Client: My target is N-formylglutamate amidohydrolase from Paracoccaceae, possibly just one domain: PFHASLAAEIARLVALGRRPALIAVHSFTPVYHGETRRVELGVIHDEDPTLSLAVIEAAQGRGLETRLNEPYSAAGDVTHTIRLHAVPLRLPNTMLEIRNDLIADAPAQKAIAERLAPILTQALRAANALR

My starting nanobody is: DVQLVESGGGLVQAGGSLGLSCAASGTIGSIAYVGWYRQAPGKQREMVATSLSETRLNYADSAKGRFTISRDNAKNTVYLQMNSLKPEDTAVYYCNYNTRDSDGRFHEYWGQGTQVTVSS

How does it sit?

Consultant: All structures and outcomes here are computed, and none is measured. Numbering runs sequentially along each chain, without an antibody scheme.

In CDR1, binder Tyr33 lies against target His45, Leu53 and Leu68 and hydrogen-bonds to His45 and Asn69. In CDR2, Arg56 forms a salt bridge with target Glu57 and touches Gln60. In CDR3, Phe106 covers target Asp48, Pro49 and Thr50. From the framework, Tyr37 reaches target Asn69, Met47 meets Glu70, and Asp61 meets Arg38 and Arg67. Binder Lys64 and Arg105 sit near like charges, target Arg67 and Arg90 respectively.

Client: Call the best design so far the parent. What does p.Asn98Gln do in CDR3?

Consultant: It is predicted to be severely damaging. Asn98 only grazes target His45, yet the mutant cannot be placed reliably. That faint contact does not explain the loss.

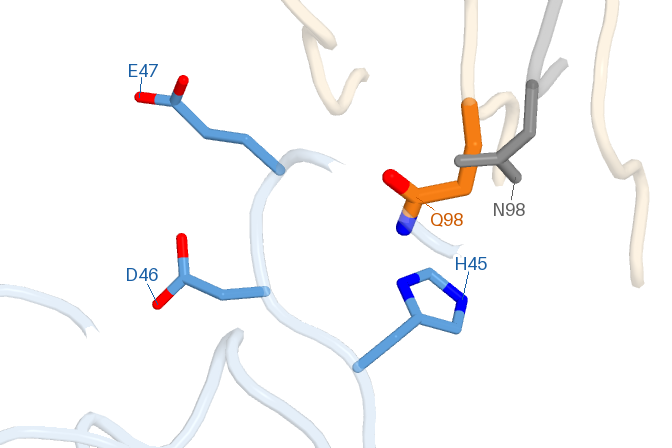
The p.Asn98Gln swap near target His45, Asp46 and Glu47, with the old side chain gray, the new one orange and target residues blue. Dashes in these pictures mark polar contacts in a single prediction; some don't hold up in repeat predictions, and the text doesn't count them.

Client: And p.Asp101Ser, in the same loop?

Consultant: This swap is predicted to be tolerated. Neither side chain keeps contact with the target. Binder Lys64 leaves the vicinity of target Arg67, without evident benefit, and the parent stays.

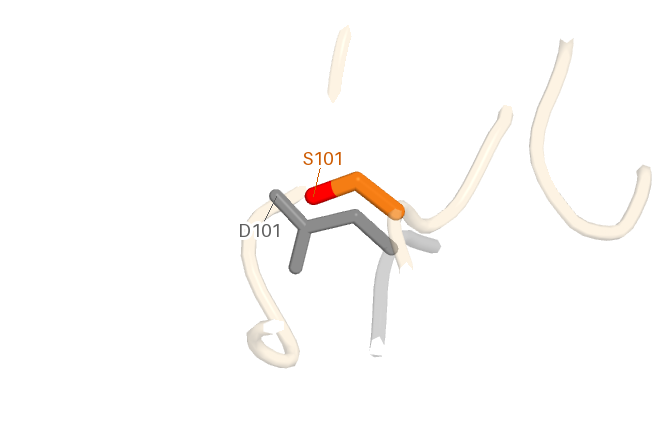
The p.Asp101Ser swap, with no target residue close enough to draw.

Client: Suppose p.Asp101Ser comes with p.Asn58Gln in CDR2?

Consultant: The pair is predicted to boost binding, and becomes the parent. Unlike Asn58, the longer Gln58 rests against target Arg67 and Leu68 and hydrogen-bonds to the Leu68 backbone. Binder Leu52 also gains target Leu68, although Tyr37 and Phe106 release target Asn69 and Thr50. Since Ser101 alone changes little, glutamine's reach probably accounts for the gain.

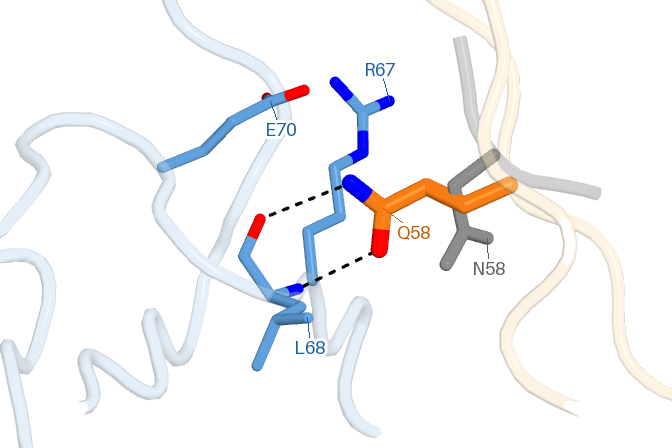
The p.Asn58Gln swap beside target Arg67, Leu68 and Glu70.

Client: What about p.Tyr33Trp in CDR1 with p.Arg56Tyr in CDR2?

Consultant: Expect a much weaker binder. No dependable arrangement emerges to replace Tyr33's contacts around target His45 or Arg56's with Glu57 and Gln60. Tryptophan may crowd its site, but either swap could be responsible.

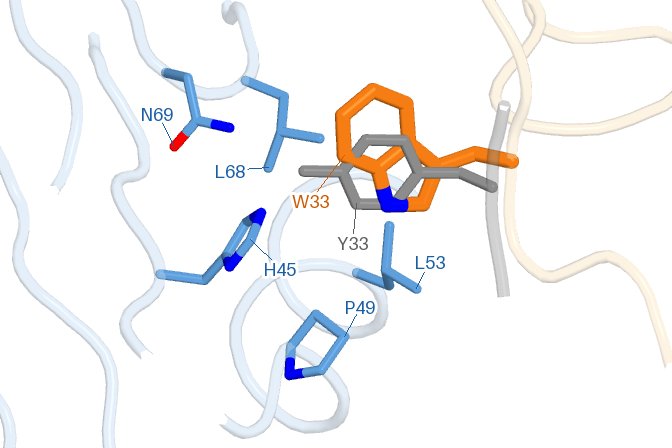
The p.Tyr33Trp swap among target His45, Pro49, Leu53, Leu68 and Asn69.

Client: How does p.Ala32Ser fare in CDR1?

Consultant: Predicted binding is essentially unchanged, so the parent stands. Both small side chains merely brush target Pro49 and Leu53, and the hydroxyl finds no partner.

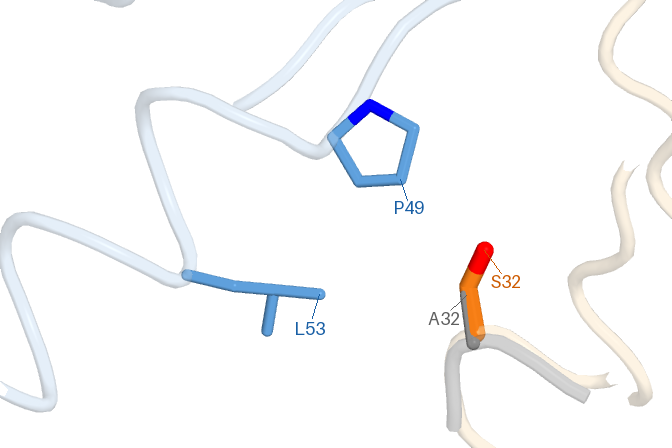
The p.Ala32Ser swap near target Pro49 and Leu53.

Client: And p.Leu52Ile with p.Gln58Glu, both in CDR2?

Consultant: Together they are predicted to diminish binding. Ile52 still touches target Leu68. Glu58 keeps the backbone hydrogen bond and target Arg67, but no longer nestles against Leu68. A negative charge near target Glu70 may be unwelcome, though isoleucine's branching could also matter.

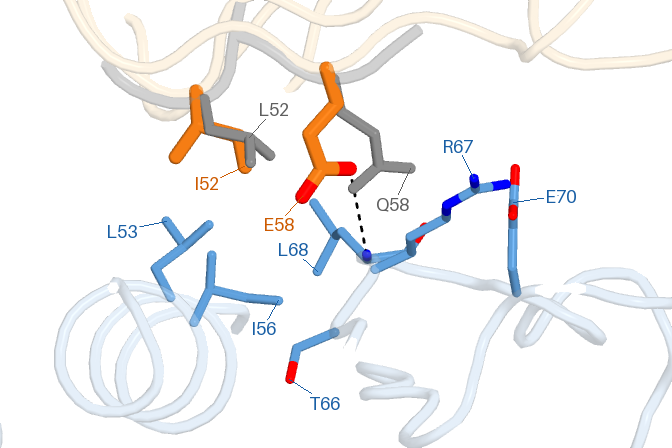
The p.Leu52Ile and p.Gln58Glu swaps near target Leu53, Arg67, Leu68 and Glu70.

Client: What happens with p.Arg56Lys?

Consultant: It is predicted to be tolerated, without displacing the parent. Lysine preserves the salt bridge to target Glu57 and gives up Gln60, while binder Tyr37 regains target Asn69.

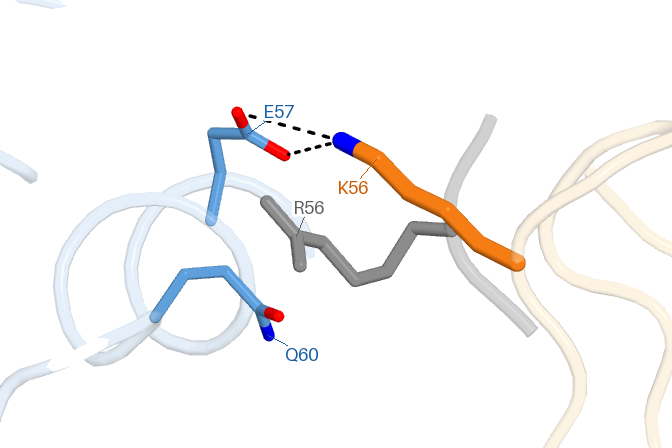
The p.Arg56Lys swap beside target Glu57 and Gln60.

Client: Consider p.Arg56His with p.Phe106Lys in CDR3.

Consultant: That mutant is expected to be a weaker binder. His56 retains target Gln60 but loses the Glu57 salt bridge. Lys106 stays against target Asp48 and Pro49 and pairs with Asp48's charge. An exposed ion pair may not replace an aromatic ring, but the swaps cannot be judged separately.

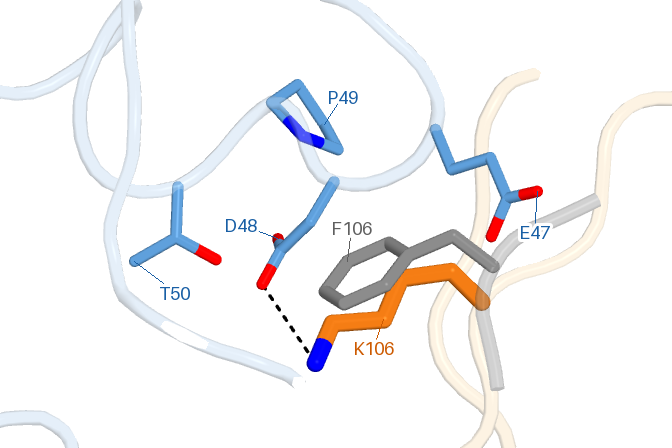
The p.Phe106Lys swap beside target Glu47, Asp48, Pro49 and Thr50.

Client: What of p.Ala32Leu?

Consultant: It is predicted to be advantageous and joins the parent. Leucine settles against target Pro49, which alanine and serine only skim. The larger nonpolar side chain probably shields the proline ring from water.

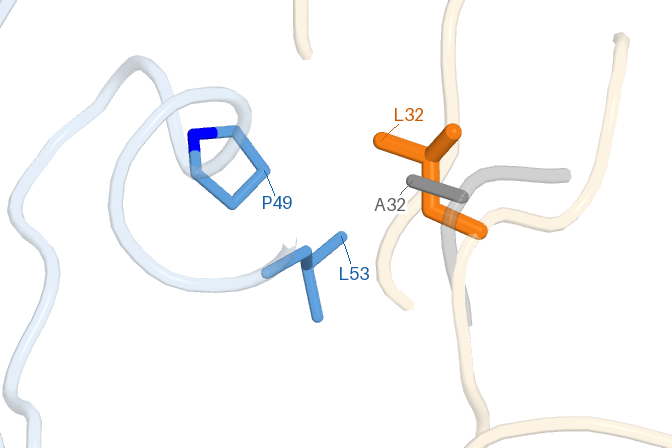
The p.Ala32Leu swap near target Pro49 and Leu53.

Client: And p.Leu52Arg with p.Phe106Arg?

Consultant: Predicted binding falls sharply. In the parent, Leu52 meets target Leu68 and Phe106 spans target Glu47 to Pro49, whereas the mutant has no trustworthy placement. Burying charge on nonpolar surfaces may be costly, though neither arginine is isolated.

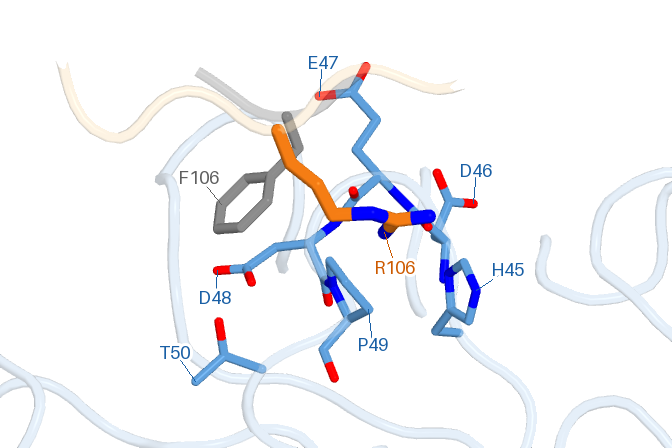
The p.Phe106Arg swap, overlaid on the parent's pose, near target Glu47, Asp48 and Pro49.

Client: How about p.Arg56Pro with p.Tyr59Gln in CDR2?

Consultant: This combination is predicted to be damaging. Pro56 abandons target Glu57 and Gln60, while Gln59, like the tyrosine, hardly reaches target Arg67. The binder repositions, and Leu52 trades target Leu68 for Glu57. Proline may distort the loop, although Gln59 could contribute.

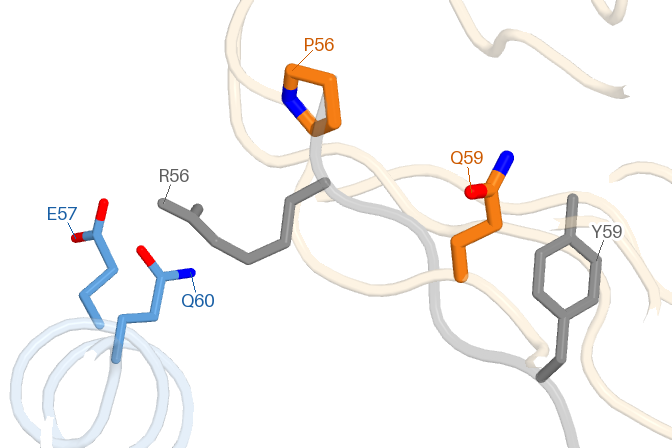
The p.Arg56Pro and p.Tyr59Gln swaps, with target Glu57 and Gln60.

Client: And p.Arg56Val?

Consultant: The mutant is expected to be a stronger binder and becomes the parent. Valine keeps target Gln60 but forgoes the Glu57 salt bridge. Binder Tyr33 gains target Pro49, Leu52 gains target Leu53, and the Tyr59 backbone hydrogen-bonds to target Arg67, while hydrogen bonds to target Asn69, Glu70 and Arg38 disappear. A compact side chain perhaps lets its neighbors seat better.

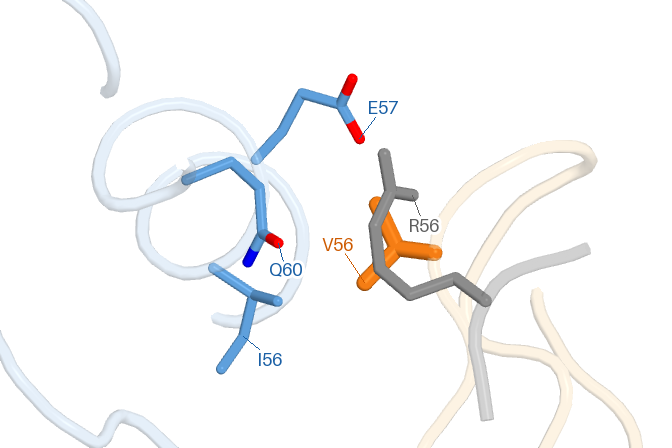
The p.Arg56Val swap near target Ile56, Glu57 and Gln60.

Client: What does p.Gln58Val do?

Consultant: It is predicted to diminish binding greatly. Val58 scarcely touches target Arg67 and loses Leu68, and binder Tyr59's backbone bond goes too. Valine is short and has no polar tip to bond with the target's strand.

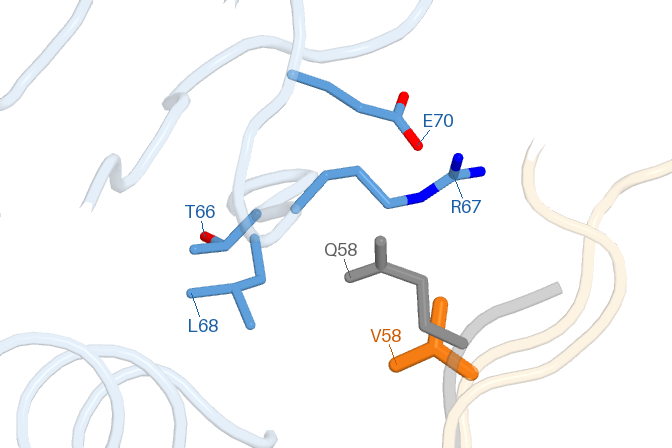
The p.Gln58Val swap near target Thr66, Arg67, Leu68 and Glu70.

Client: And p.Leu52Met?

Consultant: Methionine is predicted to be tolerated. It keeps leucine's contacts with target Leu53 and Leu68 and adds Ile56. A flexible nonpolar chain seems to fit equally well, so the parent keeps leucine.

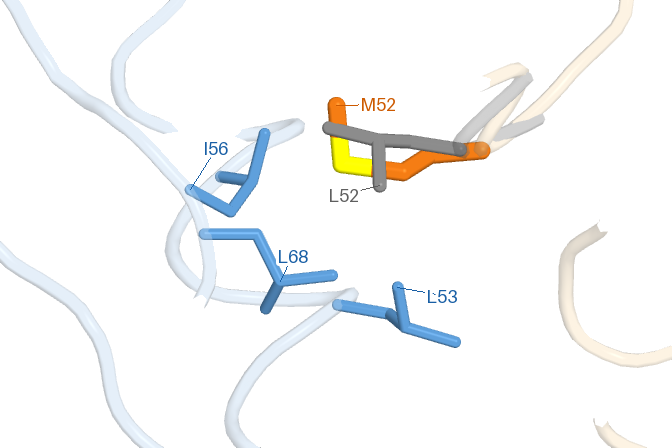
The p.Leu52Met swap among target Leu53, Ile56 and Leu68.

Client: What about p.Ser53Lys in CDR2 with p.Gly104Lys in CDR3?

Consultant: A weaker binder is expected. Ser53 just skirts target Glu57, whereas Lys53 reaches target Leu130. Lys104 loses glycine's backbone hydrogen bond to target Arg90, possibly through repulsion. The binder moves, pulling Leu32 off target Pro49 and Tyr33 off target His45. Either lysine could drive this.

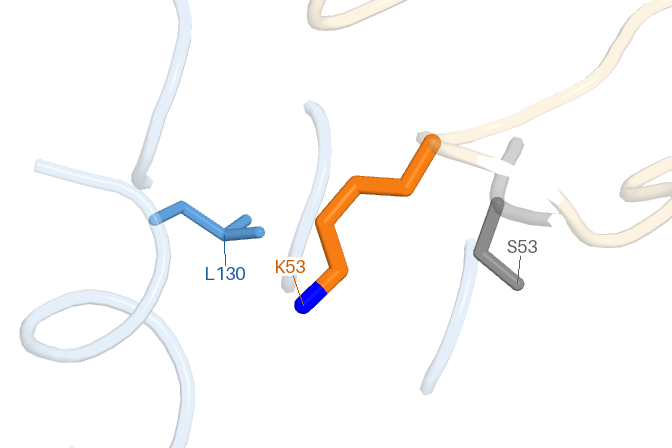
The p.Ser53Lys swap near target Leu130, with the parent overlaid on the mutant's pose.

Client: How does p.Tyr33Glu fare?

Consultant: It is predicted to be damaging. Glutamate still hydrogen-bonds to target His45, but loses the ring's close fit against His45, Pro49, Leu53 and Leu68. The hydrogen bond alone appears insufficient in this largely nonpolar site.

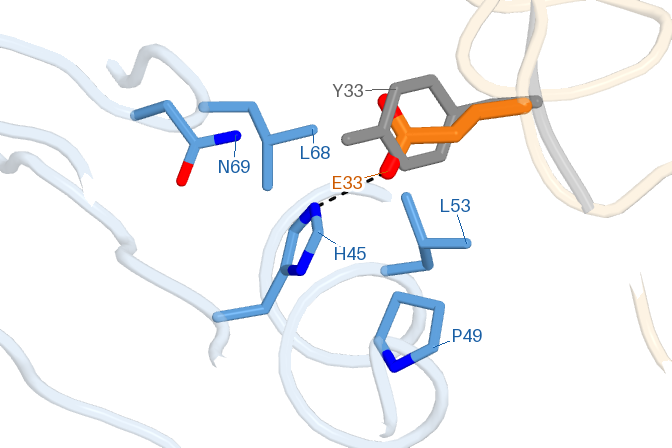
The p.Tyr33Glu swap among target His45, Pro49, Leu53, Leu68 and Asn69.

Client: And p.Leu52Trp?

Consultant: Tryptophan is predicted to be highly damaging. It touches target Leu53, Ile56 and Leu68, just as methionine does, but binder Tyr59 loses its backbone bond to target Arg67. The rigid bulk may wedge the loop out of position.

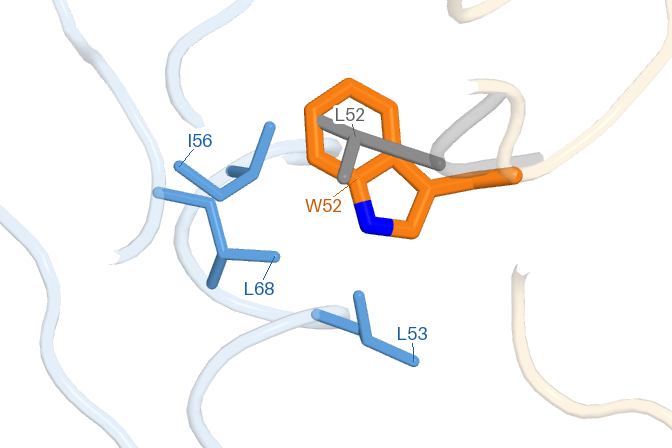
The p.Leu52Trp swap among target Leu53, Ile56 and Leu68.

Client: What about p.Val56Asn with p.Gln58Lys?

Consultant: That mutant is expected to bind far more weakly. Asn56 hydrogen-bonds to target Gln60, but Lys58 leaves target Arg67 and Leu68, and Tyr59's backbone bond breaks. Repulsion between Lys58 and target Arg67 is plausible, though Asn56 may share responsibility.

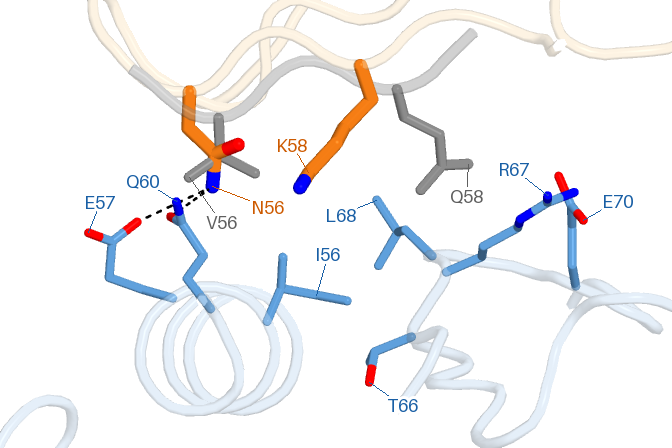
The p.Val56Asn and p.Gln58Lys swaps near target Glu57, Gln60, Arg67 and Leu68.

Client: Which design comes out best?

Consultant: The one carrying p.Ala32Leu, p.Arg56Val, p.Asn58Gln and the apparently neutral p.Asp101Ser. It is predicted to bind far more strongly than the start, with a confidently modelled interface: DVQLVESGGGLVQAGGSLGLSCAASGTIGSILYVGWYRQAPGKQREMVATSLSETVLQYADSAKGRFTISRDNAKNTVYLQMNSLKPEDTAVYYCNYNTRSSDGRFHEYWGQGTQVTVSS

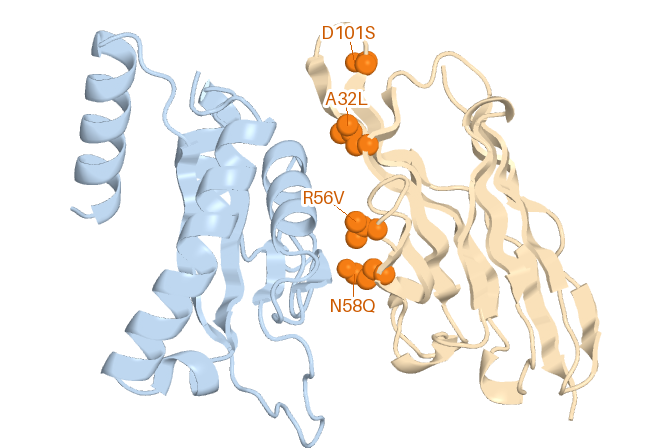
The final complex, with the target pale blue, the binder pale orange and side chains that differ from the start as orange spheres.

Client: So what does this target want?

Consultant: The predictions favor nonpolar cover for target Pro49, Leu53 and Leu68: leucine at binder position 32, the tyrosine ring at 33, also bonded to target His45, and leucine or methionine at 52. Along the target's strand, they favor Gln58 bonding to the Leu68 backbone, supported by Tyr59's backbone bond to target Arg67. At binder position 56, compact valine does better than a salt bridge. Binder Phe106 against target Glu47 to Pro49, Gly104 by target Arg90 and Asp61 paired with target Arg38 complete the interface, though their individual worth is untested.

In the binder, the predictions argue against tryptophan at 52, glutamate at 33, valine at 58 and glutamine at 98. Adding charge at 52, 53, 58, 104 or 106 also looks unfavorable, but that evidence comes only from paired swaps.